Editing a minibinder against a Solirubrobacterales nucleotidyltransferase family protein

The starting design is a 64-residue helical minibinder that lays its first helix across a helix, a loop and a strand of the target, a nucleotidyltransferase family protein from a Solirubrobacterales bacterium. All structures and binding outcomes here are computed, and none comes from an assay.

Target: MALAGLILAAGAGSRYGHEPKLLADLDGRPVLEHAIAAQCSVAALERIVVVLGAHADAIVEAVDFGRAEPLVCERWSDGVSASLRCGTEALADAERVIVTLGDEPLMRSEIIARFVETPPGSRATYGGQPGHPVVLGPRQIHSLRALSGDRGARELLDGGKTIECGDLGPRGDIDTPNDLEAIRRSAR

Starting design: MKEEEERELQKNARIFFKLFRKRKKKGKLNREFIKRIIELLKEMAKFGNSEEVDKYLKEVRKYV

Modelled complex:
């Protein structure tokens, strides 16, 4: 398999409150569904895996996965590095993996499309600040075994190709209800 | 550990079959999704879960 997509959606969202933040409504659809749809719209992604942890049952019940597939990672509480390892192990036959986050509902398929031909180690920037998508290949995936905690693939991508994406729209992840409300206001 | 790996596979199977039933109801099953389910069941069978595997296999067999 030449290219796969990976969406990280395992976190509990504790700062959001009692409701799963990924199930919060944005324009009539769950937050996570927006992130899934963006990857599903990119035909070059041969397989799309969504890493779940907290709230997996509620998410599969409520969210339209399109052509994406869920993957439960029991170690989700060990941090983002564990979720990345779970997902990349399931995609071990892929030459490259494009990673996006489930709590970034404003991610656009046009941004993801900029990365379908980029080498492993590529990452998006927004006003010069690192963000998603990121592209992992065999070397980055191998190095994930040494990462721990909330350290994602960021350090594995130092010196790699960057693509500035700040011209294609707002960037925002959702941690609290105020974050979601800010996105709702800016979209109007 | 083997017990943790087995529990993770069992949970993944349960979640996959929840999605399978949802897609079946909407007429959205496809061959690649069914292949993924069969692969998961083969992994479960390595841990000796034959009764549970047989139950799942009966549900998916006609779509193979």
């Amino acid at each position: 398999m030449a290219l796969a997509g990976l969406i990280l959606a395992a976190g509990a969202g504790s700062r959001y409150g009692h409701e799963p933040k990924l199930l919060a409504d944005l324009d009539g659809r769950p937050v996570l569904e927006h992130a899934i749809a963006a990857q599903c719209s990119v035909a070059a992604l041969e397989r799309i895996v969504v890493v779940l942890g907290a709230h997996a049952d509620a998410i599969v019940e409520a969210v339209d996965f399109g052509r994406a597939e869920p993957l439960v990672c029991e170690r989700w509480s060990d941090g983002v590095s564990a979720s990345l390892r779970c997902g990349t192990e399931a995609l071990a036959d892929a030459e490259r993996v494009i990673v996006t986050l489930g709590d970034e509902p404003l991610m656009r398929s046009e941004i993801i499309a900029r990365f379908v031909e980029t080498p492993p180690g590529s990452r998006a920037t927004y006003g010069g600040q690192p963000g998603h998508p990121v592209v992992l290949g065999p070397r980055q995936i191998h190095s994930l075994r040494a990462l721990s905690g909330d350290r994602g693939a960021r350090e594995l991508l130092d010196g790699g190709k960057t693509i500035e994406c700040g011209d294609l729209g707002p960037r925002g992840d959702i941690d609290t209800p105020n974050d979601l409300e800010a996105i709702r206001r800016s979209a109007r | 550990m083997k017990e943790e790996e087995e529990r993770e596979l069992q949970k993944n199977a349960r979640i996959f079959f929840k999605l399978f039933r949802k897609r079946k109801k909407k007429g959205k099953l496809n061959r690649e999704f069914i292949k993924r389910i069969i692969e998961l069941l083969k992994e479960m069978a390595k841990f000796g879960n034959s009764e549970e595997v047989d139950k799942y296999l009966k549900e998916v067999r006609k779509y193979v």

In the middle of the interface, binder Ile15, Phe16 and Leu19 gather around target Pro70. On one side, binder Glu8 and Asn12 hydrogen-bond to the target backbone at Glu74 and Val72. On the other, binder Lys22 and Arg23 reach the backbone where the target helix runs into the loop. Binder Arg14 and Lys18 pair with target Asp57, and Arg36, on the binder's second helix, pairs with target Glu69. Each variant edits the binder and is compared with the running best, initially this design.

The first variant is Glu8→Asn/Lys11→Ile. Glu8 bonds to the backbone of target Glu74, while Lys11 forms a salt bridge with that residue and rests on target Val72. Predicted affinity is essentially unchanged, so the starting design stays. Asn8 only grazes the target, and Ile11 keeps the Val72 contact. Binder Arg7 now pairs with target Glu74 and binder Glu4 with target Arg75, which may offset the losses.

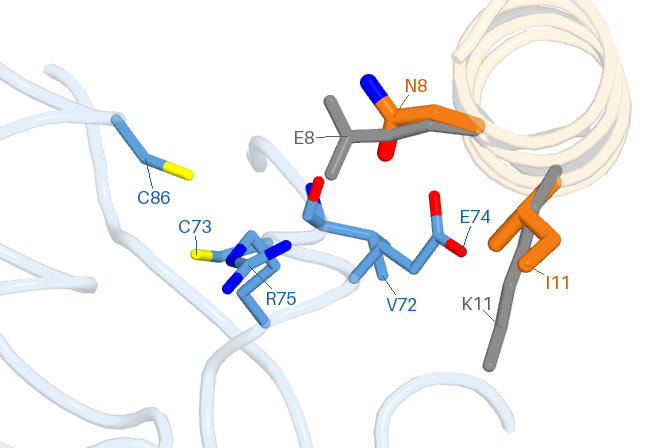
Glu8→Asn/Lys11→Ile near target Val72, Glu74 and Arg75, with old side chains in gray, new ones in orange and target residues in blue. Throughout, dashed lines are the polar contacts of just the one model drawn; the text goes by what most predictions agree on, which may be fewer bonds.

Ile15→Pro changes the residue that fits among target Ala56, Asp57, Val60, Pro70 and Val72. Predicted affinity falls sharply, and the variant has no reliable docked position. Proline lacks the backbone NH needed for helical hydrogen bonding, so it probably distorts the main binding helix at its center.

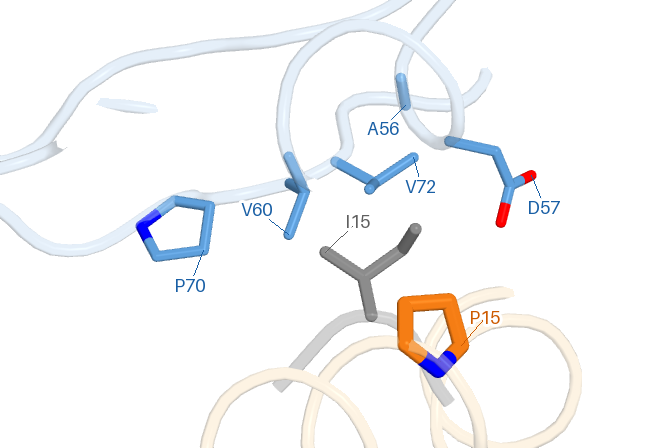
Ile15→Pro, laid onto the earlier design's pose, with target Ala56, Val60, Pro70 and Val72.

Ile15→Arg puts a positive charge against the same patch, which includes target Asp57. It comes out far behind in the prediction, again without a trustworthy pose. The patch is mostly nonpolar, and one nearby acid is probably poor compensation for burying a long, charged side chain.

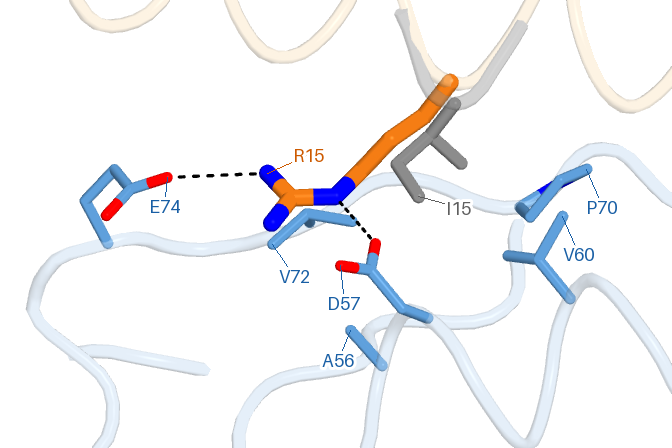
Ile15→Arg among target Asp57, Val60, Pro70 and Val72.

Lys22→Val replaces the lysine that hydrogen-bonds to the backbone of target Val60, Glu61 and Val63. This is predicted to weaken binding. Val22 makes no lasting contact with the target. The end of a helix exposes carbonyl oxygens that suit a positive amino group, and valine has neither the reach nor the hydrogen-bond donor to use them.

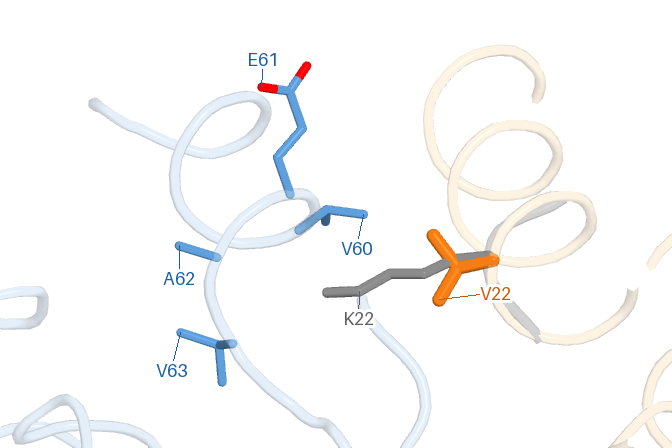
Lys22→Val beside target Val60, Glu61 and Val63.

Arg14→Tyr/Lys18→Arg alters both salt-bridge partners of target Asp57, of which Lys18 also touches target Val60. The pair comes out behind in the prediction. Tyr14 just brushes Asp57, and Arg18 pairs with target Glu61 instead. Binder Lys11 swings from target Glu74 to Asp57, and binder Ile15 loses target Ala56. The rearranged contacts seem less favorable, though neither edit can be blamed alone.

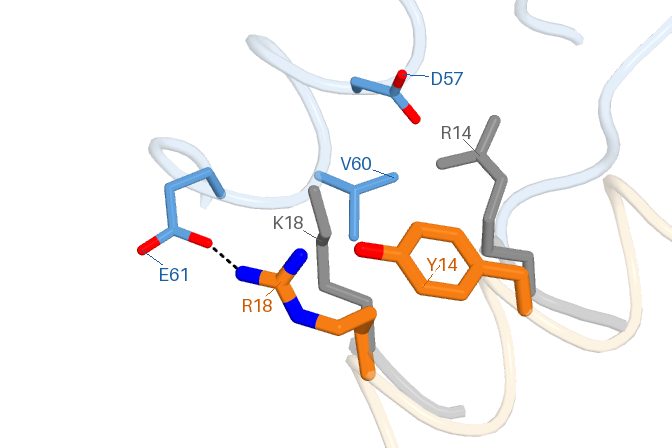
Arg14→Tyr/Lys18→Arg facing target Asp57, Val60 and Glu61.

Ile15→Val removes one carbon from the side chain on the central nonpolar patch. Predicted affinity rises, and this becomes the running best. Val15 keeps target Val60, Pro70 and Val72 but gives up Ala56 and Asp57, while binder Phe33 now reaches target Glu69. A smaller residue that is still nonpolar and compatible with the helix may let the binder settle more comfortably.

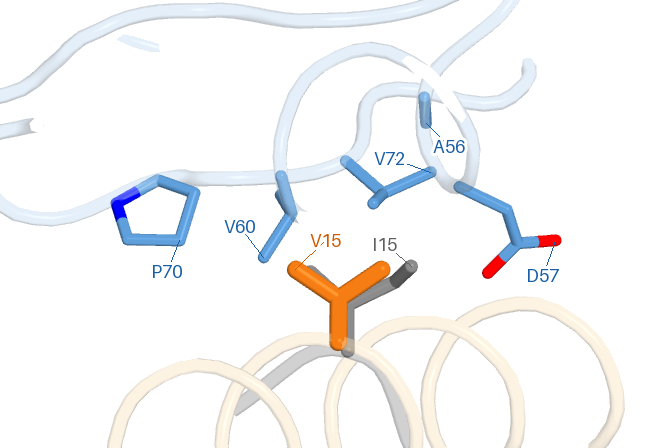
Ile15→Val against target Val60, Pro70 and Val72.

On this Val15 design, Glu8→Phe swaps the residue bonded to the backbone of target Glu74 for an aromatic one. The prediction is about level, and the edit is not kept. Phe8 lies against target Leu71 and Glu74, and binder Glu4 pairs with target Arg75. These contacts appear to be an even trade for the hydrogen bond.

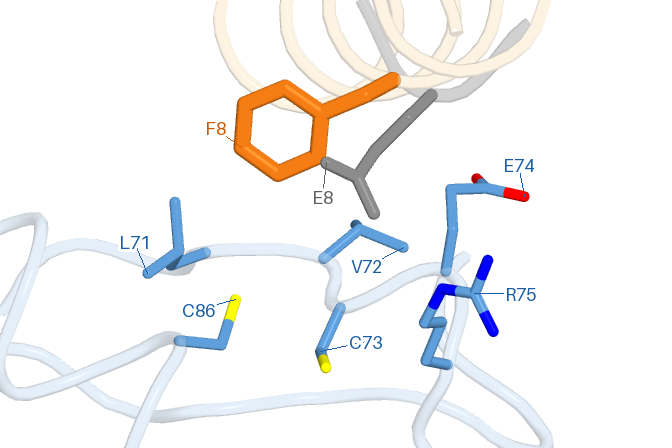
Glu8→Phe near target Leu71, Glu74 and Arg75.

Arg23→Glu reverses the charge of the residue that hydrogen-bonds to the backbone of target Gly66 and Ala68. It is predicted to weaken binding greatly. Glu23 sits near the like-charged target Asp64, and binder Phe33 loses target Glu69. A carboxylate cannot donate hydrogen bonds to backbone carbonyls, so the edit likely replaces an anchor with a repulsion.

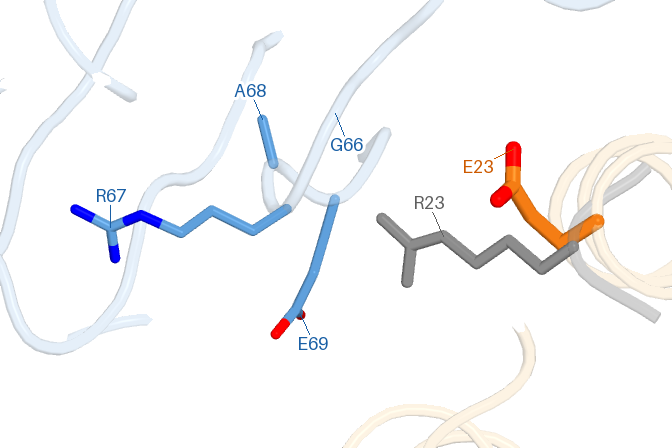
Arg23→Glu beside target Gly66, Arg67 and Ala68.

Lys22→Phe/Phe33→Gly changes both the lysine at the end of the target helix and the ring touching target Glu69. Predicted affinity drops steeply, and no dependable pose emerges. Phenylalanine cannot make the lysine's hydrogen bonds, and glycine may loosen the binder's second helix. Either or both could be responsible.

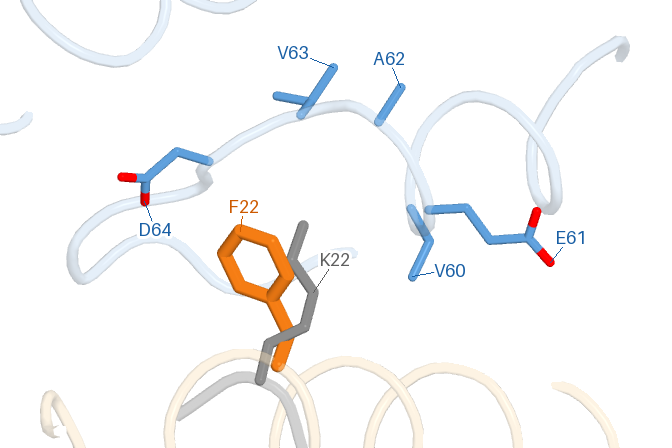
Lys22→Phe, one of the two edits, near target Val60, Glu61 and Val63.

Glu8→Lys/Phe33→Arg puts positive charges at the positions contacting target Glu74 and Glu69. The variant comes out far behind in the prediction, with its placement uncertain. Adding charges near acidic residues is evidently not enough. Since position 8 has tolerated other replacements, losing Phe33 is a reasonable suspect, but that edit is not tested alone.

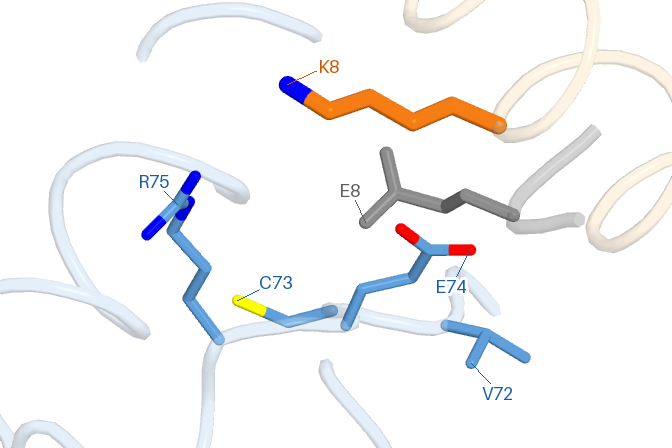
Glu8→Lys, one of the two edits, near target Val72, Glu74 and Arg75.

Lys22→Leu offers a medium-sized nonpolar side chain in place of the bonds to the backbone of target Val60, Glu61 and Val63. The predicted loss of affinity is large. Leu22 only skims Val60, and binder Phe33 loses target Glu69; a new salt bridge from binder Glu8 to target Arg75 does not make up for it. As with valine and phenylalanine, the missing amino group is the likely problem.

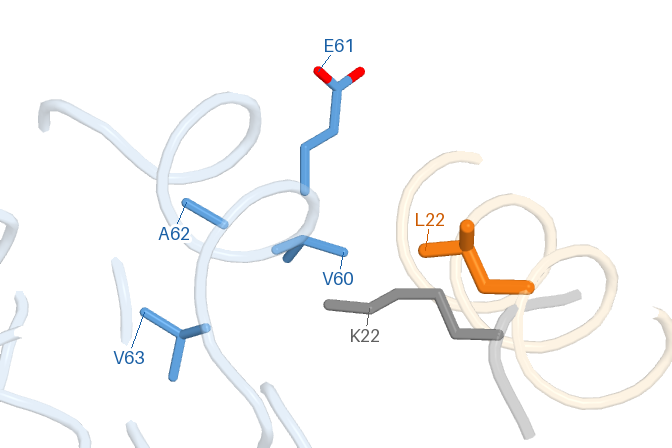
Lys22→Leu beside target Val60, Glu61 and Val63.

Next comes Lys18→Ile/Lys55→Glu. Lys18 pairs with target Asp57 and touches Val60, while Lys55, on the binder's third helix, has no regular target contact. The combination is predicted to strengthen binding, and both edits go into the running best. Ile18 rests against target Asp57, Val60 and Glu61, binder Val15 now reaches Ala56 and Asp57, and binder Arg14 lies closer against Asp57. Snugger packing along the target helix is a plausible explanation. Glu55 stays off the interface, but its contribution cannot be separated out.

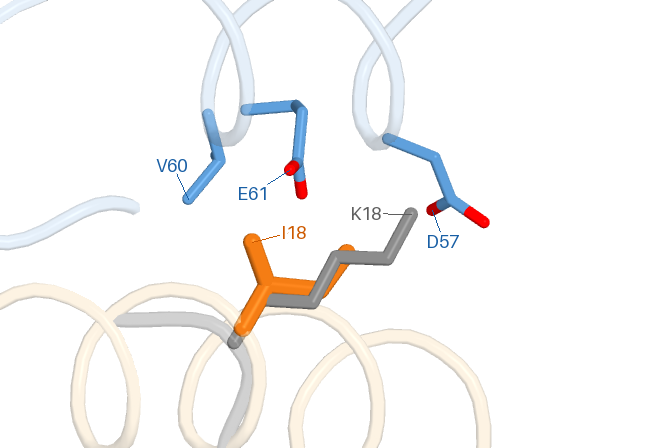
Lys18→Ile, one of the two edits, against target Asp57, Val60 and Glu61.

Phe16→Met/Arg36→Ala is made on that new design. Phe16 touches target Glu69 and Pro70, and Arg36 pairs with Glu69 while lying against target Arg47 despite their like charges. Predicted affinity falls a long way. Met16 keeps only Pro70, Ala36 is out of contact, and binder Phe33 also loses Glu69. Binder Val15 slips off target Asp57 as well. The joint loss of grip around Glu69 probably explains much of the drop.

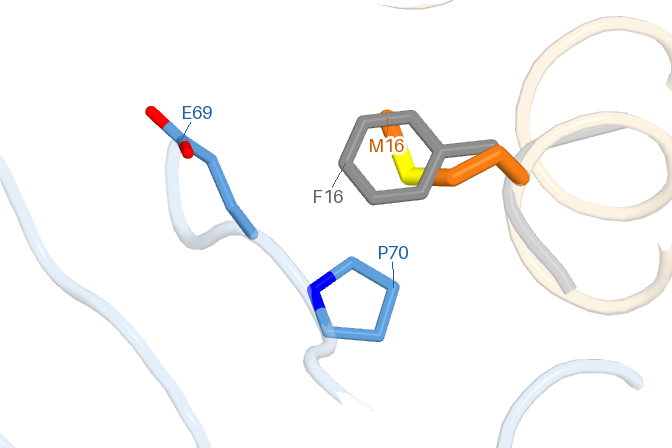
Phe16→Met, one of the two edits, by target Glu69 and Pro70.

Glu8→Phe is then tried in the Ile18/Glu55 background, where Glu8 still bonds to the backbone of target Glu74. Once more predicted affinity holds steady, and Glu8 stays. Phe8 touches target Leu71, while binder Glu4 contacts Glu74 and pairs with Arg75. This edge of the interface seems to allow several equivalent arrangements.

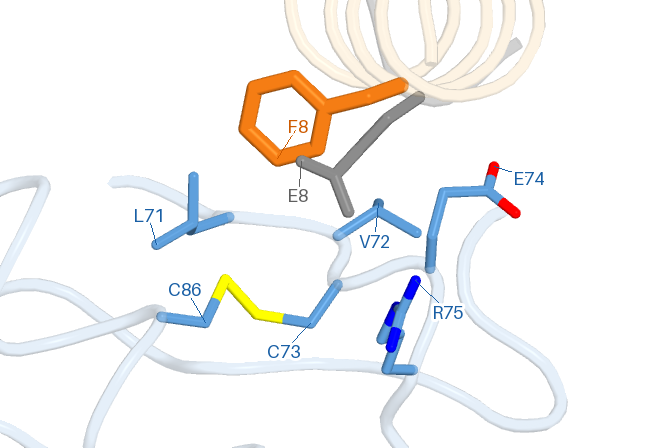
Glu8→Phe in the newer background, near target Leu71, Glu74 and Arg75.

Gln10→Tyr edits a first-helix residue that has no persistent contact with the target. It comes out behind in the prediction. Tyr10 does not engage the target either, so the contacts leave this result unexplained.

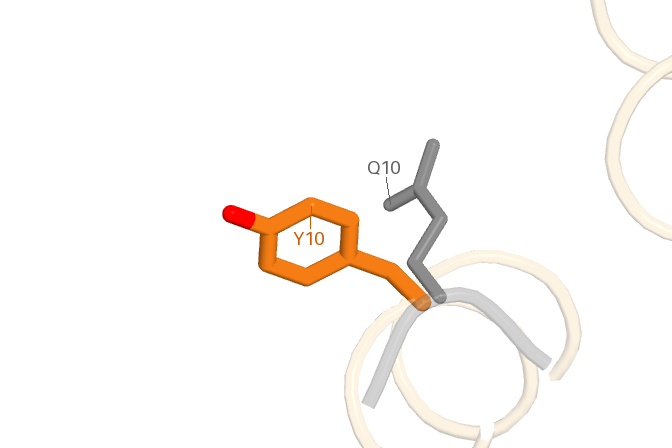
Gln10→Tyr, with no target residue close enough to be drawn.

Arg36→Asp reverses the charge that sits between target Arg47 and Glu69. This is predicted to weaken binding severely. Asp36 engages neither, binder Phe16 and Phe33 both lose Glu69, and binder Val15 loses Asp57. Together with the alanine variant, this suggests that arginine's reach and its salt bridge to Glu69 outweigh any repulsion from Arg47.

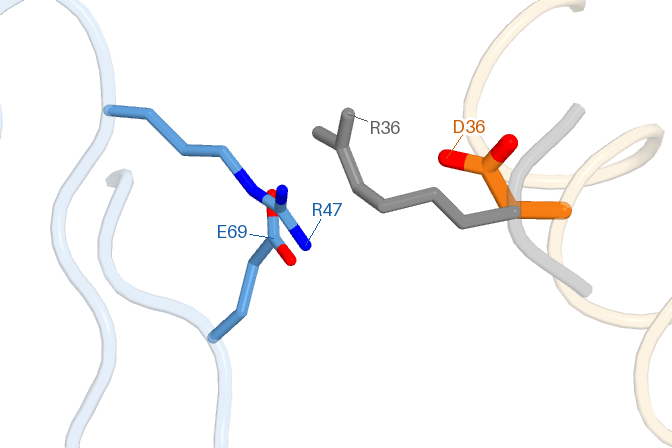
Arg36→Asp near target Arg47 and Glu69.

Glu32→Gly removes a second-helix side chain that makes no sustained contact with the target. Predicted affinity is about the same, and the running best stands. Gly32 is also out of contact, and any cost to the helix does not show in the prediction.

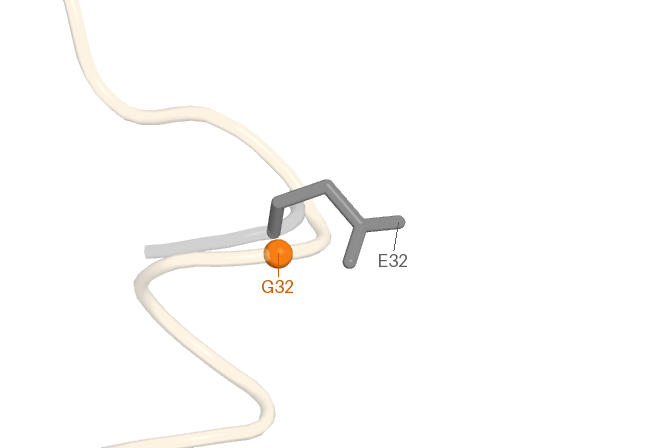
Glu32→Gly, with no target residue near enough to appear.

Val15→Ile/Ile18→Leu makes two conservative swaps. Val15 sits among target Ala56, Asp57, Val60, Pro70 and Val72, and Ile18 lies against Asp57, Val60 and Glu61. The pair comes out far behind in the prediction. Ile15 touches the same residues as valine, but Leu18 only grazes Val60 and Glu61. Binder Arg14 sits less closely on target Asp57, Phe16 loses target Pro70, and Phe33 loses target Glu69. Extra bulk at 15 and different branching at 18 may together spoil the seating, which fits the earlier preference for Val15.

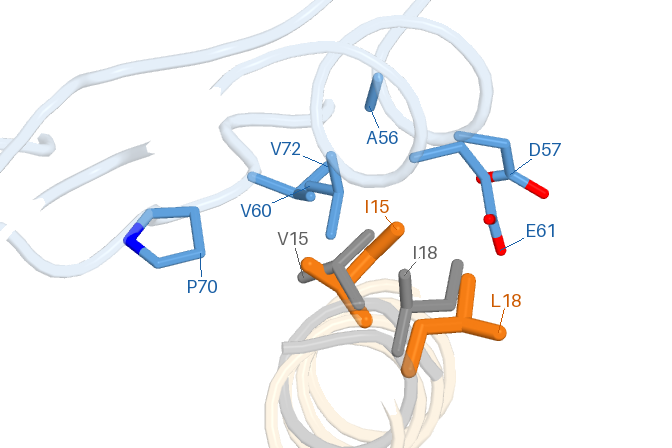
Val15→Ile/Ile18→Leu against target Asp57, Val60, Glu61, Pro70 and Val72.

The best design overall carries Ile15→Val/Lys18→Ile/Lys55→Glu. It is predicted to bind much more strongly than the start, with a confidently modelled interface that also includes a salt bridge from binder Lys26 to target Asp64.

Final design: MKEEEERELQKNARVFFILFRKRKKKGKLNREFIKRIIELLKEMAKFGNSEEVDEYLKEVRKYV

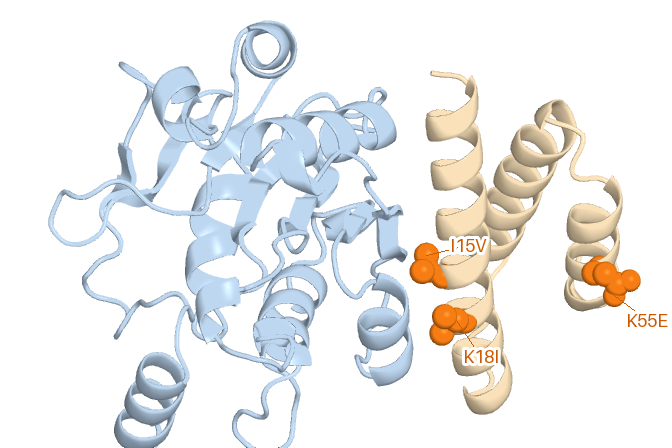
The final complex, with the target in pale blue, the binder in pale orange and the side chains that differ from the start as orange spheres.

For this target, the predictions favor a compact nonpolar center held by positive side chains. Binder position 15 does best with valine against target Val60, Pro70 and Val72; isoleucine is less favorable, and proline and arginine should be avoided. Ile18 appears to suit the target helix, though it is only tested alongside Glu55. Binder Lys22 and Arg23 supply hydrogen bonds to the target backbone, so avoid nonpolar residues at 22 and an acid at 23. Around target Glu69, the predictions favor keeping the long, positive Arg36 and, less certainly, the rings of Phe16 and Phe33. Binder positions 8, 11 and 32 tolerate some change without predicted gain, while tyrosine at 10 is disfavored even though it lies outside the interface.